A nanobody against a Roadblock/LAMTOR2 domain protein

The starting design was a nanobody (VHH) set against a strand-and-loop surface of a Roadblock/LAMTOR2 domain-containing protein from Endopterygota. All structures and binding effects here are computed estimates, and only experiment could confirm them.

Target sequence: MTDDVKRFFHNIRKRVAGLNCIIITDRDGVPLMKVGDDKSLGMIMKPSFHTTFTMATEQSNKLGLGRNRNIISIYTGYQVVQMNKLPLLVTFIGTESCNIGHILALDQQIEMVLDEVKVAVTET

Starting nanobody: QVQLVESGGGLVQAGGSLRLSCAASGFDSGSYDMYWYRQAPGKEREWVAAIGDGDSGTEYADSVKGRFTISRDNAKNTVYLQMNSLKPEDTAVYYCYVLSDRGYWGQGTQVTVSA

Predicted complex (target, then binder):
Amino acid sequence: MTDDVKRFFHNIRKRVAGLNCIIITDRDGVPLMKVGDDKSLGMIMKPSFHTTFTMATEQSNKLGLGRNRNIISIYTGYQVVQMNKLPLLVTFIGTESCNIGHILALDQQIEMVLDEVKVAVTET
Amino acid sequence: QVQLVESGGGLVQAGGSLRLSCAASGFDSGSYDMYWYRQAPGKEREWVAAIGDGDSGTEYADSVKGRFTISRDNAKNTVYLQMNSLKPEDTAVYYCYVLSDRGYWGQGTQVTVSA
């Protein structure tokens, strides 16, 4: 079950230009799955990084536009996409040239695959 | 079999210190990122500190930065959390966590900081 999900995200990571790693966490930022090279980015992907995005999402929800679905952060050397797929959170980190539009286009496929993970986790 | 066993919790007055231990067995803890989390009654579990595999460093939650230190003794296959200048809001059950083939938690150790 988890092998198919890991293969799916490995495929995304290899196909999306400039994408370095994908990390799936629960709502508390506990890492559940990592795909790609997280060692060169290890300090960025620590739970403090996740806490910052969680706080940003919470503030964004206060804008009166409904619940935030994604946060995109663009830095000098990195681009980060965090997708809210509660109870899971998916974080994509790539270079400044990463094709984040490709990542966003996969939103529904990611949701469908993660529904399988959500069921497997709760059925233990 | 992977196991994590926390110890060193207890009751301490504000301003005091404790050192928590996470004894690992069934795997080489030095090859993995190791994490401390805590959960206070009625609150969500929150991350406290992490130590990266090999020489990839340490990180801390803002609420404990400068007061807590995570360290590792690979000869003892053990990770430590040195907690100084303790505050009542540090009161929680503290858990050790590792993601290897899957996630593993320890049983937790209670830390209580009285005013």

Numbering runs sequentially along each chain, with no antibody scheme applied. The binder's Y35 (CDR1) lay against target P31 and P47 and hydrogen-bonded to target K34. In CDR3, Y97 covered target V30 and P31 and hydrogen-bonded to the P31 backbone, while L99 ran along the target from P31 to K34. Framework residues Y37, W47 and W105 added packing around target V30, P47 and S48. Binder D33 formed salt bridges with target K34 and K39, and in CDR2, D53 paired with target K39 and E59 rested on target M43. Binder D33 and E44 also sat near like charges, target D38 and D28 respectively.

Each variant was built on, and compared with, the best design so far, called the parent sequence.

1. With Y35R, G52R and E59Q, the binder was predicted to rank far below the parent sequence. No reliable pose emerged. The variant gave up the ring between target P31 and P47 and made CDR1 and CDR2 more positive beside a lysine-bearing surface, either of which could have hurt.

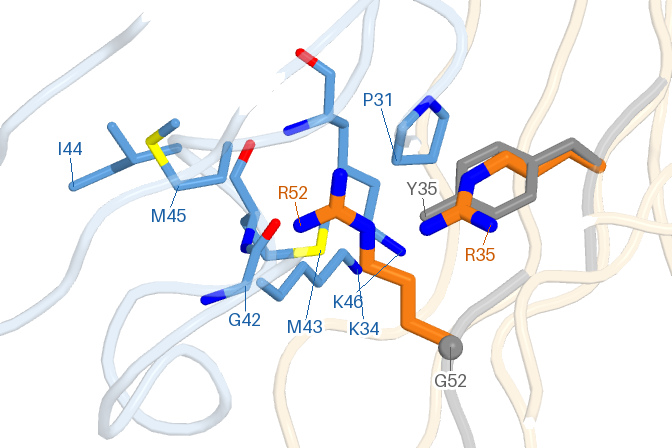
Y35R and G52R laid onto the parent's pose near target P31, K34 and K46, with old side chains gray, new ones orange and target residues blue. Only one of the repeated predictions is pictured each time, with dashes for its possible hydrogen bonds; the discussion ignores those that don't recur across predictions.

2. Were the binder to take on D33V, Y35F and Y97R, the predicted result would be a large loss of binding. The complex could not be modelled with confidence. Valine cannot form the salt bridges to target K34 and K39, phenylalanine lacks the hydroxyl to bond with K34, and arginine brings charge to the nonpolar V30 and P31.

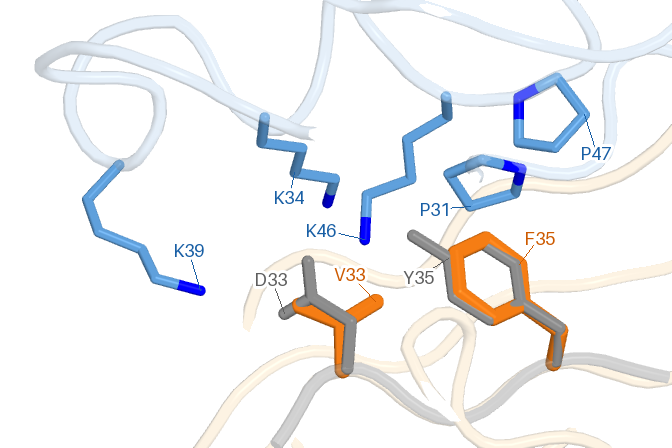
D33V and Y35F superposed on the parent's pose, with target P31, K34, K39 and P47.

3. Y97G and L99T came next, giving what was computed to be a much looser binder than the parent sequence. Its placement was uncertain. Both mutations stripped hydrophobic bulk from CDR3, probably leaving target V30 to K34 poorly covered.

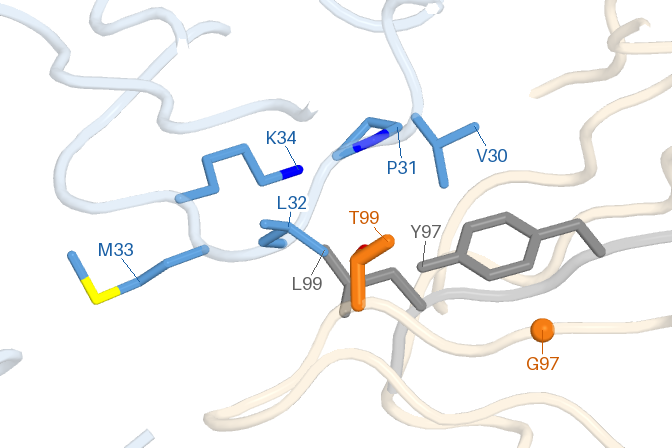
L99T and Y97G beside target V30 through K34.

4. The predicted outcome of Y35P, D53P and Y97L was a severe loss of binding, with no dependable pose. Both tyrosines over target P31 were gone, as was the charge that paired binder position 53 with target K39. The prolines may also have strained the backbone.

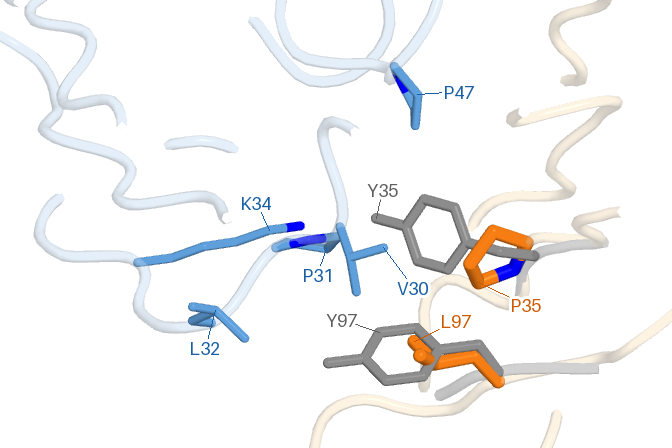
Y97L and Y35P on the parent's pose, with target V30, P31, K34 and P47.

5. Y35M, A50D and D53Y were together strongly unfavorable for predicted binding, and the binder found no convincing position. Methionine offers neither the flat face of Y35 nor its hydroxyl, and tyrosine cannot form a salt bridge with target K39. Binder A50, in CDR2, had made no stable contact, so the part played by aspartate was unclear.

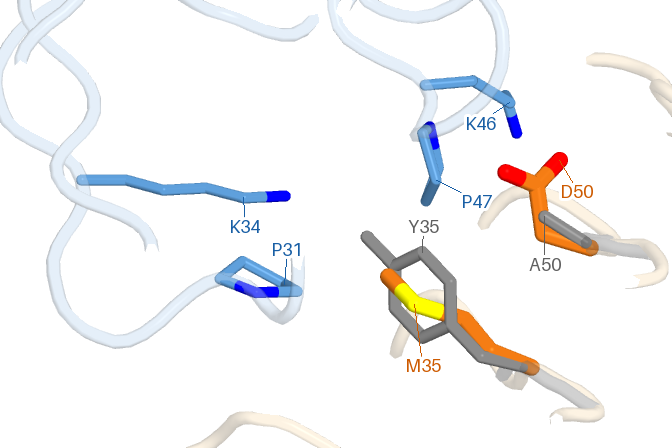
Y35M and A50D overlaid on the parent's pose near target P31, K34, K46 and P47.

6. Against the parent sequence, the Y35Q, I51T and S56G variant lost heavily on predicted affinity. Glutamine still reached target P47 but lost the packing on P31 and the hydrogen bond to K34, and binder D33 parted from target K39. Binder positions 51 and 56 had no lasting contact before or after, which suggested, without proving, that the missing ring mattered most.

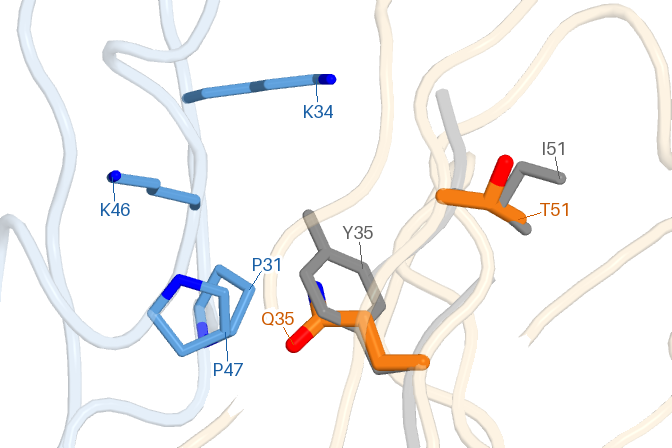
Y35Q and I51T with target P31, K34, K46 and P47.

7. With A50P, G57I and T58K, the binder likely ranked well below the parent sequence. None of these CDR2 positions held the target before or after, yet the pose moved. Binder Y35 traded its hydrogen bond to target K34 for packing on M45, and binder E59 gained a salt bridge to target K46 while D33 lost its own to K39. An altered loop shape may have been responsible.

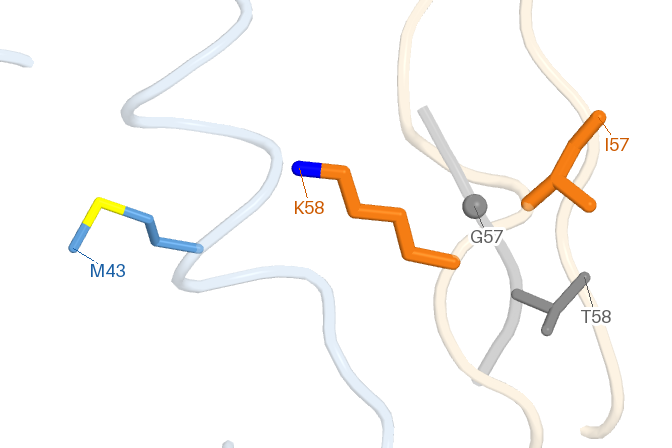
G57I and T58K with target M43.

8. Adopting G52N, Y97R and L99A would, by prediction, weaken binding greatly. No trustworthy pose was found. Binder G52 had been out of contact, and the likelier trouble lay in CDR3, where a charged side chain and a very short one replaced the cover over target V30 to K34.

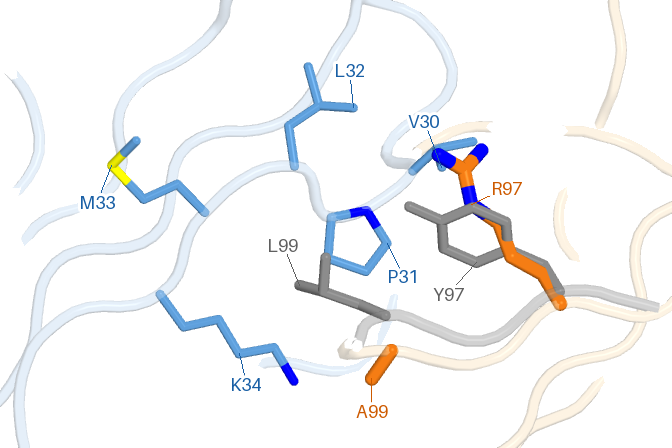
L99A and Y97R placed on the parent's pose against target V30 through K34.

9. The S56R and L99K pair gave a binder expected to be far looser than the parent sequence, with no well-defined pose. Binder S56 had made no stable contact. Lysine at 99 would put a positive charge against target P31, L32 and M33 and next to K34, a plausible mismatch.

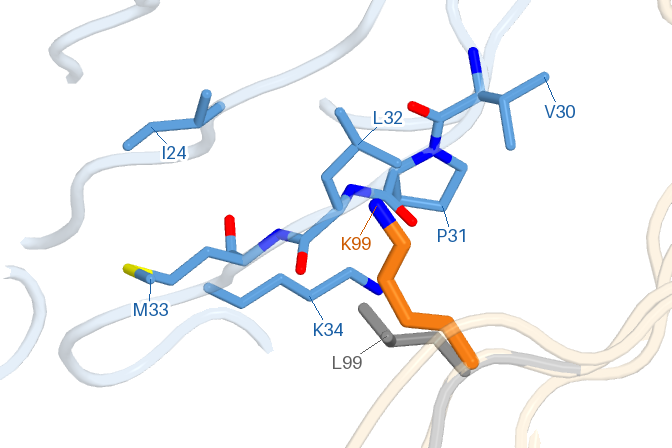
L99K on the parent's pose, with target I24 and V30 through K34.

10. The outcome of T58K and E59D was a predicted gain in binding. Where E59 had rested on target M43, the shorter aspartate packed against K46 and P47, formed a salt bridge with K46 and hydrogen-bonded to both the side chain and backbone of S48. A carboxylate is well suited to capping the start of a helix in this way. Binder K58 only grazed target M43, so D59 seemed the likelier contributor, though it was not tested alone. Elsewhere, binder A50 met target P47, Y37 bonded to the backbone of target G29, and R45 paired with target D28. This variant became the parent sequence.

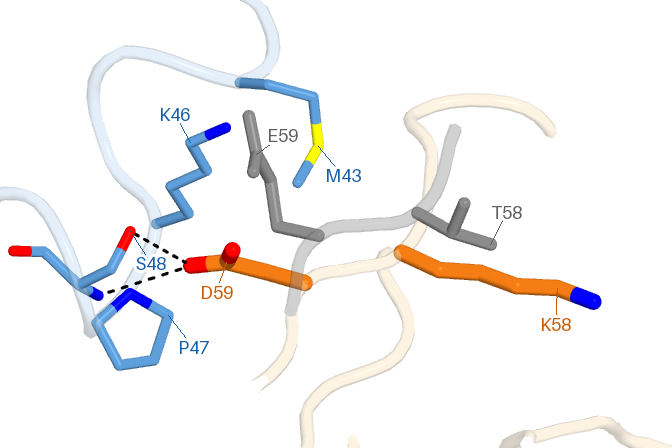
E59D and T58K with target M43, K46, P47 and S48.

11. D33Q, A50Y and L99V were, as a set, about neutral for predicted binding. Binder Q33 replaced the salt bridges with a hydrogen bond to target K34 and packing on M45. Binder Y50 extended over target M45 to P47 and bonded to the G42 backbone. Binder V99 kept target P31 and K34, adding a backbone hydrogen bond to the latter, but let go of L32 and M33. The recent links to target G29 and D28 also disappeared. Gains and losses perhaps cancelled, and the parent sequence stayed.

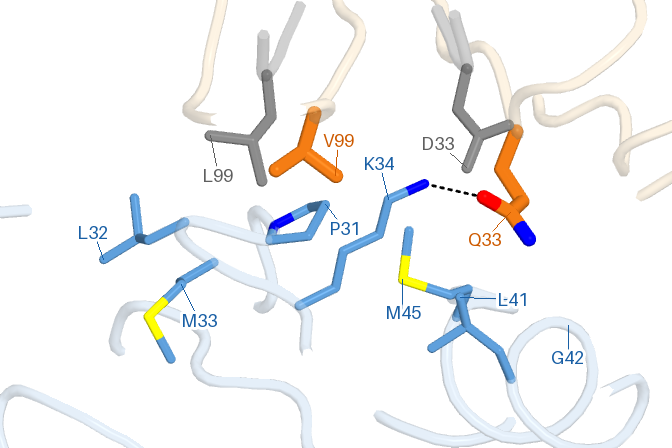
L99V and D33Q with target P31 through K34, G42 and M45.

12. Against the parent sequence, the G54E and S56Y variant lost on predicted affinity. Binder S56 had only brushed target M43, whereas tyrosine packed on K46, with a backbone hydrogen bond to it. Binder E54 found no partner, and both D33 and D53 lost their salt bridges to target K39. The new contact apparently did not make up for this.

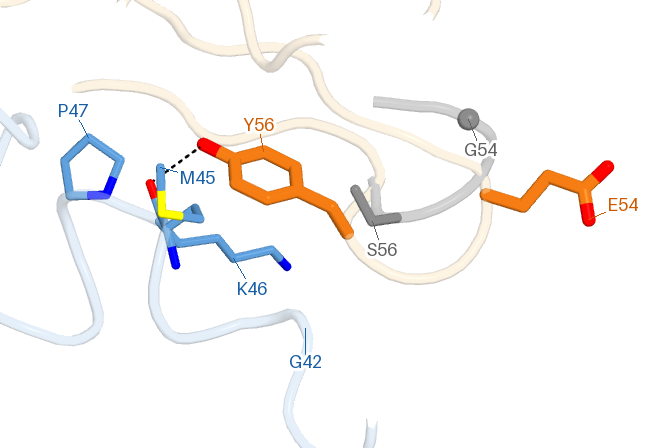
S56Y and G54E near target G42, M45, K46 and P47, with the parent laid onto the new pose.

13. With A50G, Y97S and L99Y, the binder was predicted to fall far below the parent sequence, and its pose was unresolved. Glycine removed the methyl group against target P47, and serine the ring over V30 and P31. A tyrosine at 99 evidently did not compensate.

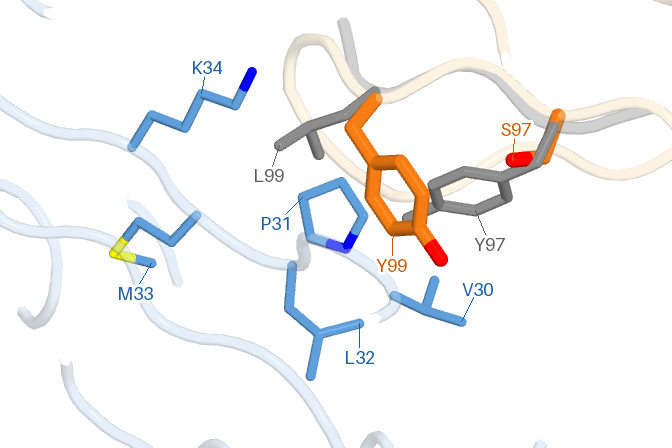
L99Y and Y97S overlaid on the parent's pose along target V30 through K34.

14. Were the binder to carry Y35F, Y97L and L99Q, the computed result would be a steep drop in binding. No credible complex formed in the model. All three binder residues around target P31 changed at once, removing both tyrosine hydroxyls and making position 99 polar, so the effects could not be separated.

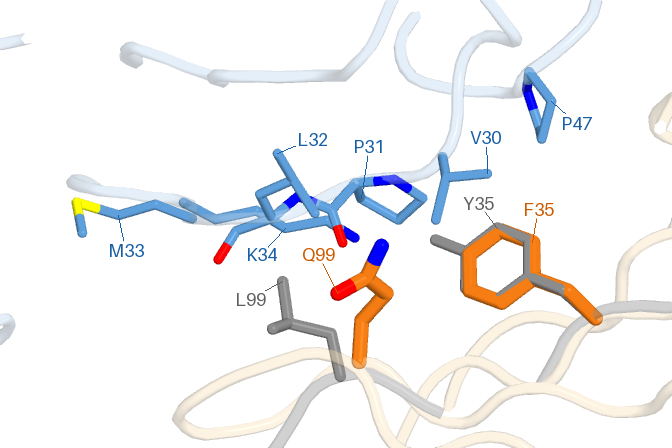
L99Q and Y35F on the parent's pose, with target V30 through K34 and P47.

15. Combining Y32Q, S56Y and G103P produced a binder predicted to be tighter than the parent sequence. The pose shifted, and binder Y56 now lay on target G42, where the lack of a side chain leaves room for a ring. Binder P103, in CDR3, made only slight contact with target L32, and Q32, in CDR1, made none that lasted. Binder D33 left target K34, K39 and the repelling D38 to pack on M45, while binder Y35 gained target V30 and a hydrogen bond to the M45 backbone. Since S56Y had also appeared in variant 12, the benefit probably depended on this reseating. All three mutations were carried forward.

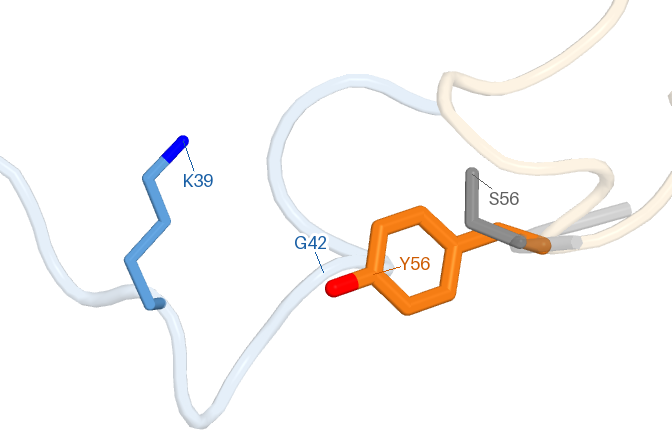
S56Y with target K39 and G42, the parent being laid onto the new pose.

16. The outcome of S29D, G52L and Y56H was a further modelled gain in binding. Binder G52 had made no stable contact, but leucine packed on target M45 and K46, whose long side chains offer nonpolar surface. Histidine kept a ring on target G42, and binder position 29, in CDR1, stayed out of contact. The leucine was the most plausible source of the gain, though not an isolated one. This became the new parent sequence.

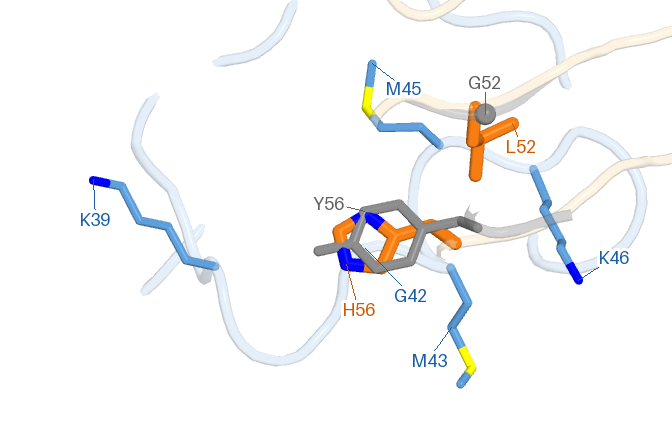
Y56H and G52L with target G42, M43, M45 and K46.

17. D59L, R102Q and P103K were together highly unfavorable for computed binding, leaving no reliable pose. Leucine is close to aspartate in shape, but its side chain cannot hydrogen-bond to target S48. Binder R102 and P103 had made little or no contact, which pointed toward position 59, although losing the proline could have loosened CDR3.

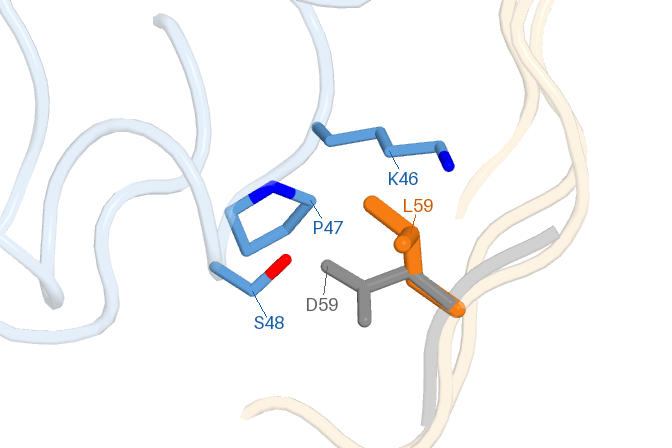
D59L superposed on the parent's pose beside target K46, P47 and S48.

18. Against the parent sequence, the H56T, D59Y and L99F variant lost by a wide margin on predicted affinity. It could not be placed with confidence. The ring on target G42 and the carboxylate at S48 were both removed, and phenylalanine may have fitted target P31 to M33 less well than leucine.

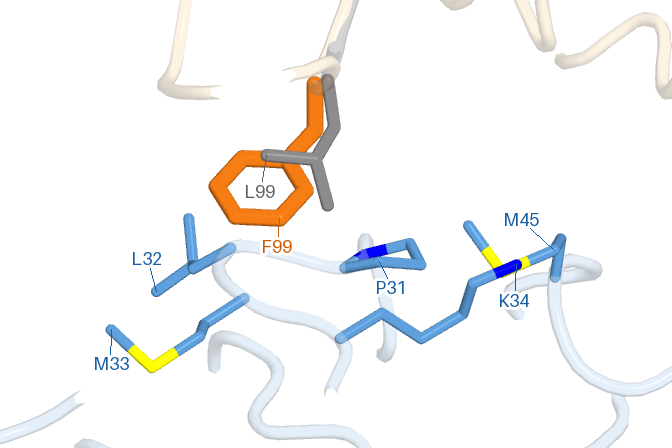
L99F on the parent's pose, with target P31 through K34 and M45.

19. With L52D and D59H, the binder was expected to rank far below the parent sequence. The pose slid. Binder D52 kept target M45 but lost K46, and H59 moved onto target G42, M45 and K46, abandoning P47 and the hydrogen bonds to S48. Binder Y35 lost target V30, P47 and its bond to the M45 backbone. A restored salt bridge from binder D33 to target K34 apparently could not offset this.

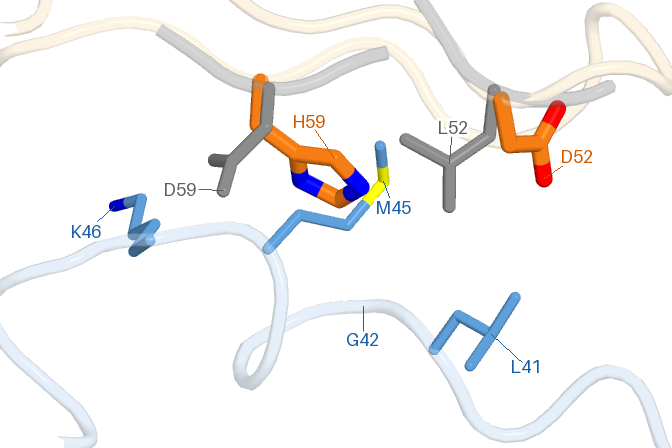
D59H and L52D near target G42, M45 and K46, with the parent laid onto the new pose.

The best design overall was variant 16, carrying S29D, Y32Q, G52L, S56H, T58K, E59D and G103P. It was predicted to bind far better than the start, with a confidently modelled interface.

Final nanobody: QVQLVESGGGLVQAGGSLRLSCAASGFDDGSQDMYWYRQAPGKEREWVAAILDGDHGKDYADSVKGRFTISRDNAKNTVYLQMNSLKPEDTAVYYCYVLSDRPYWGQGTQVTVSA

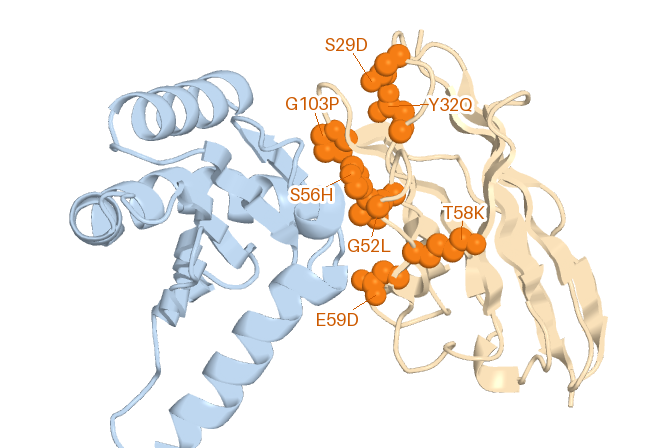
The final complex, with the target pale blue, the binder pale orange and side chains that differ from the start as orange spheres.

The predictions favored a hydrophobic core over target V30 to M33 and P47, held by binder Y35, Y97 and L99 with support from framework Y37 and W47. The tyrosines supplied both packing and hydrogen bonds, to the target backbone at M45 and P31 respectively. Position 99 appeared to suit an aliphatic side chain, with valine tolerated in one combination. In CDR2, the predictions favored aspartate at 59 to engage target S48, leucine at 52 over target M45 and K46, and a ring at 56 against target G42. At the edges, binder Y37, E44 and D101 made polar contacts with target D26, R27 and K6 respectively, while the original salt bridges to target K34 and K39 appeared dispensable in the final pose.

Because mutations always came in groups, these preferences remain inferences. The predictions argued against replacing Y35 or Y97, putting polar, tiny or aromatic residues at 99, and giving up the carboxylate at 59.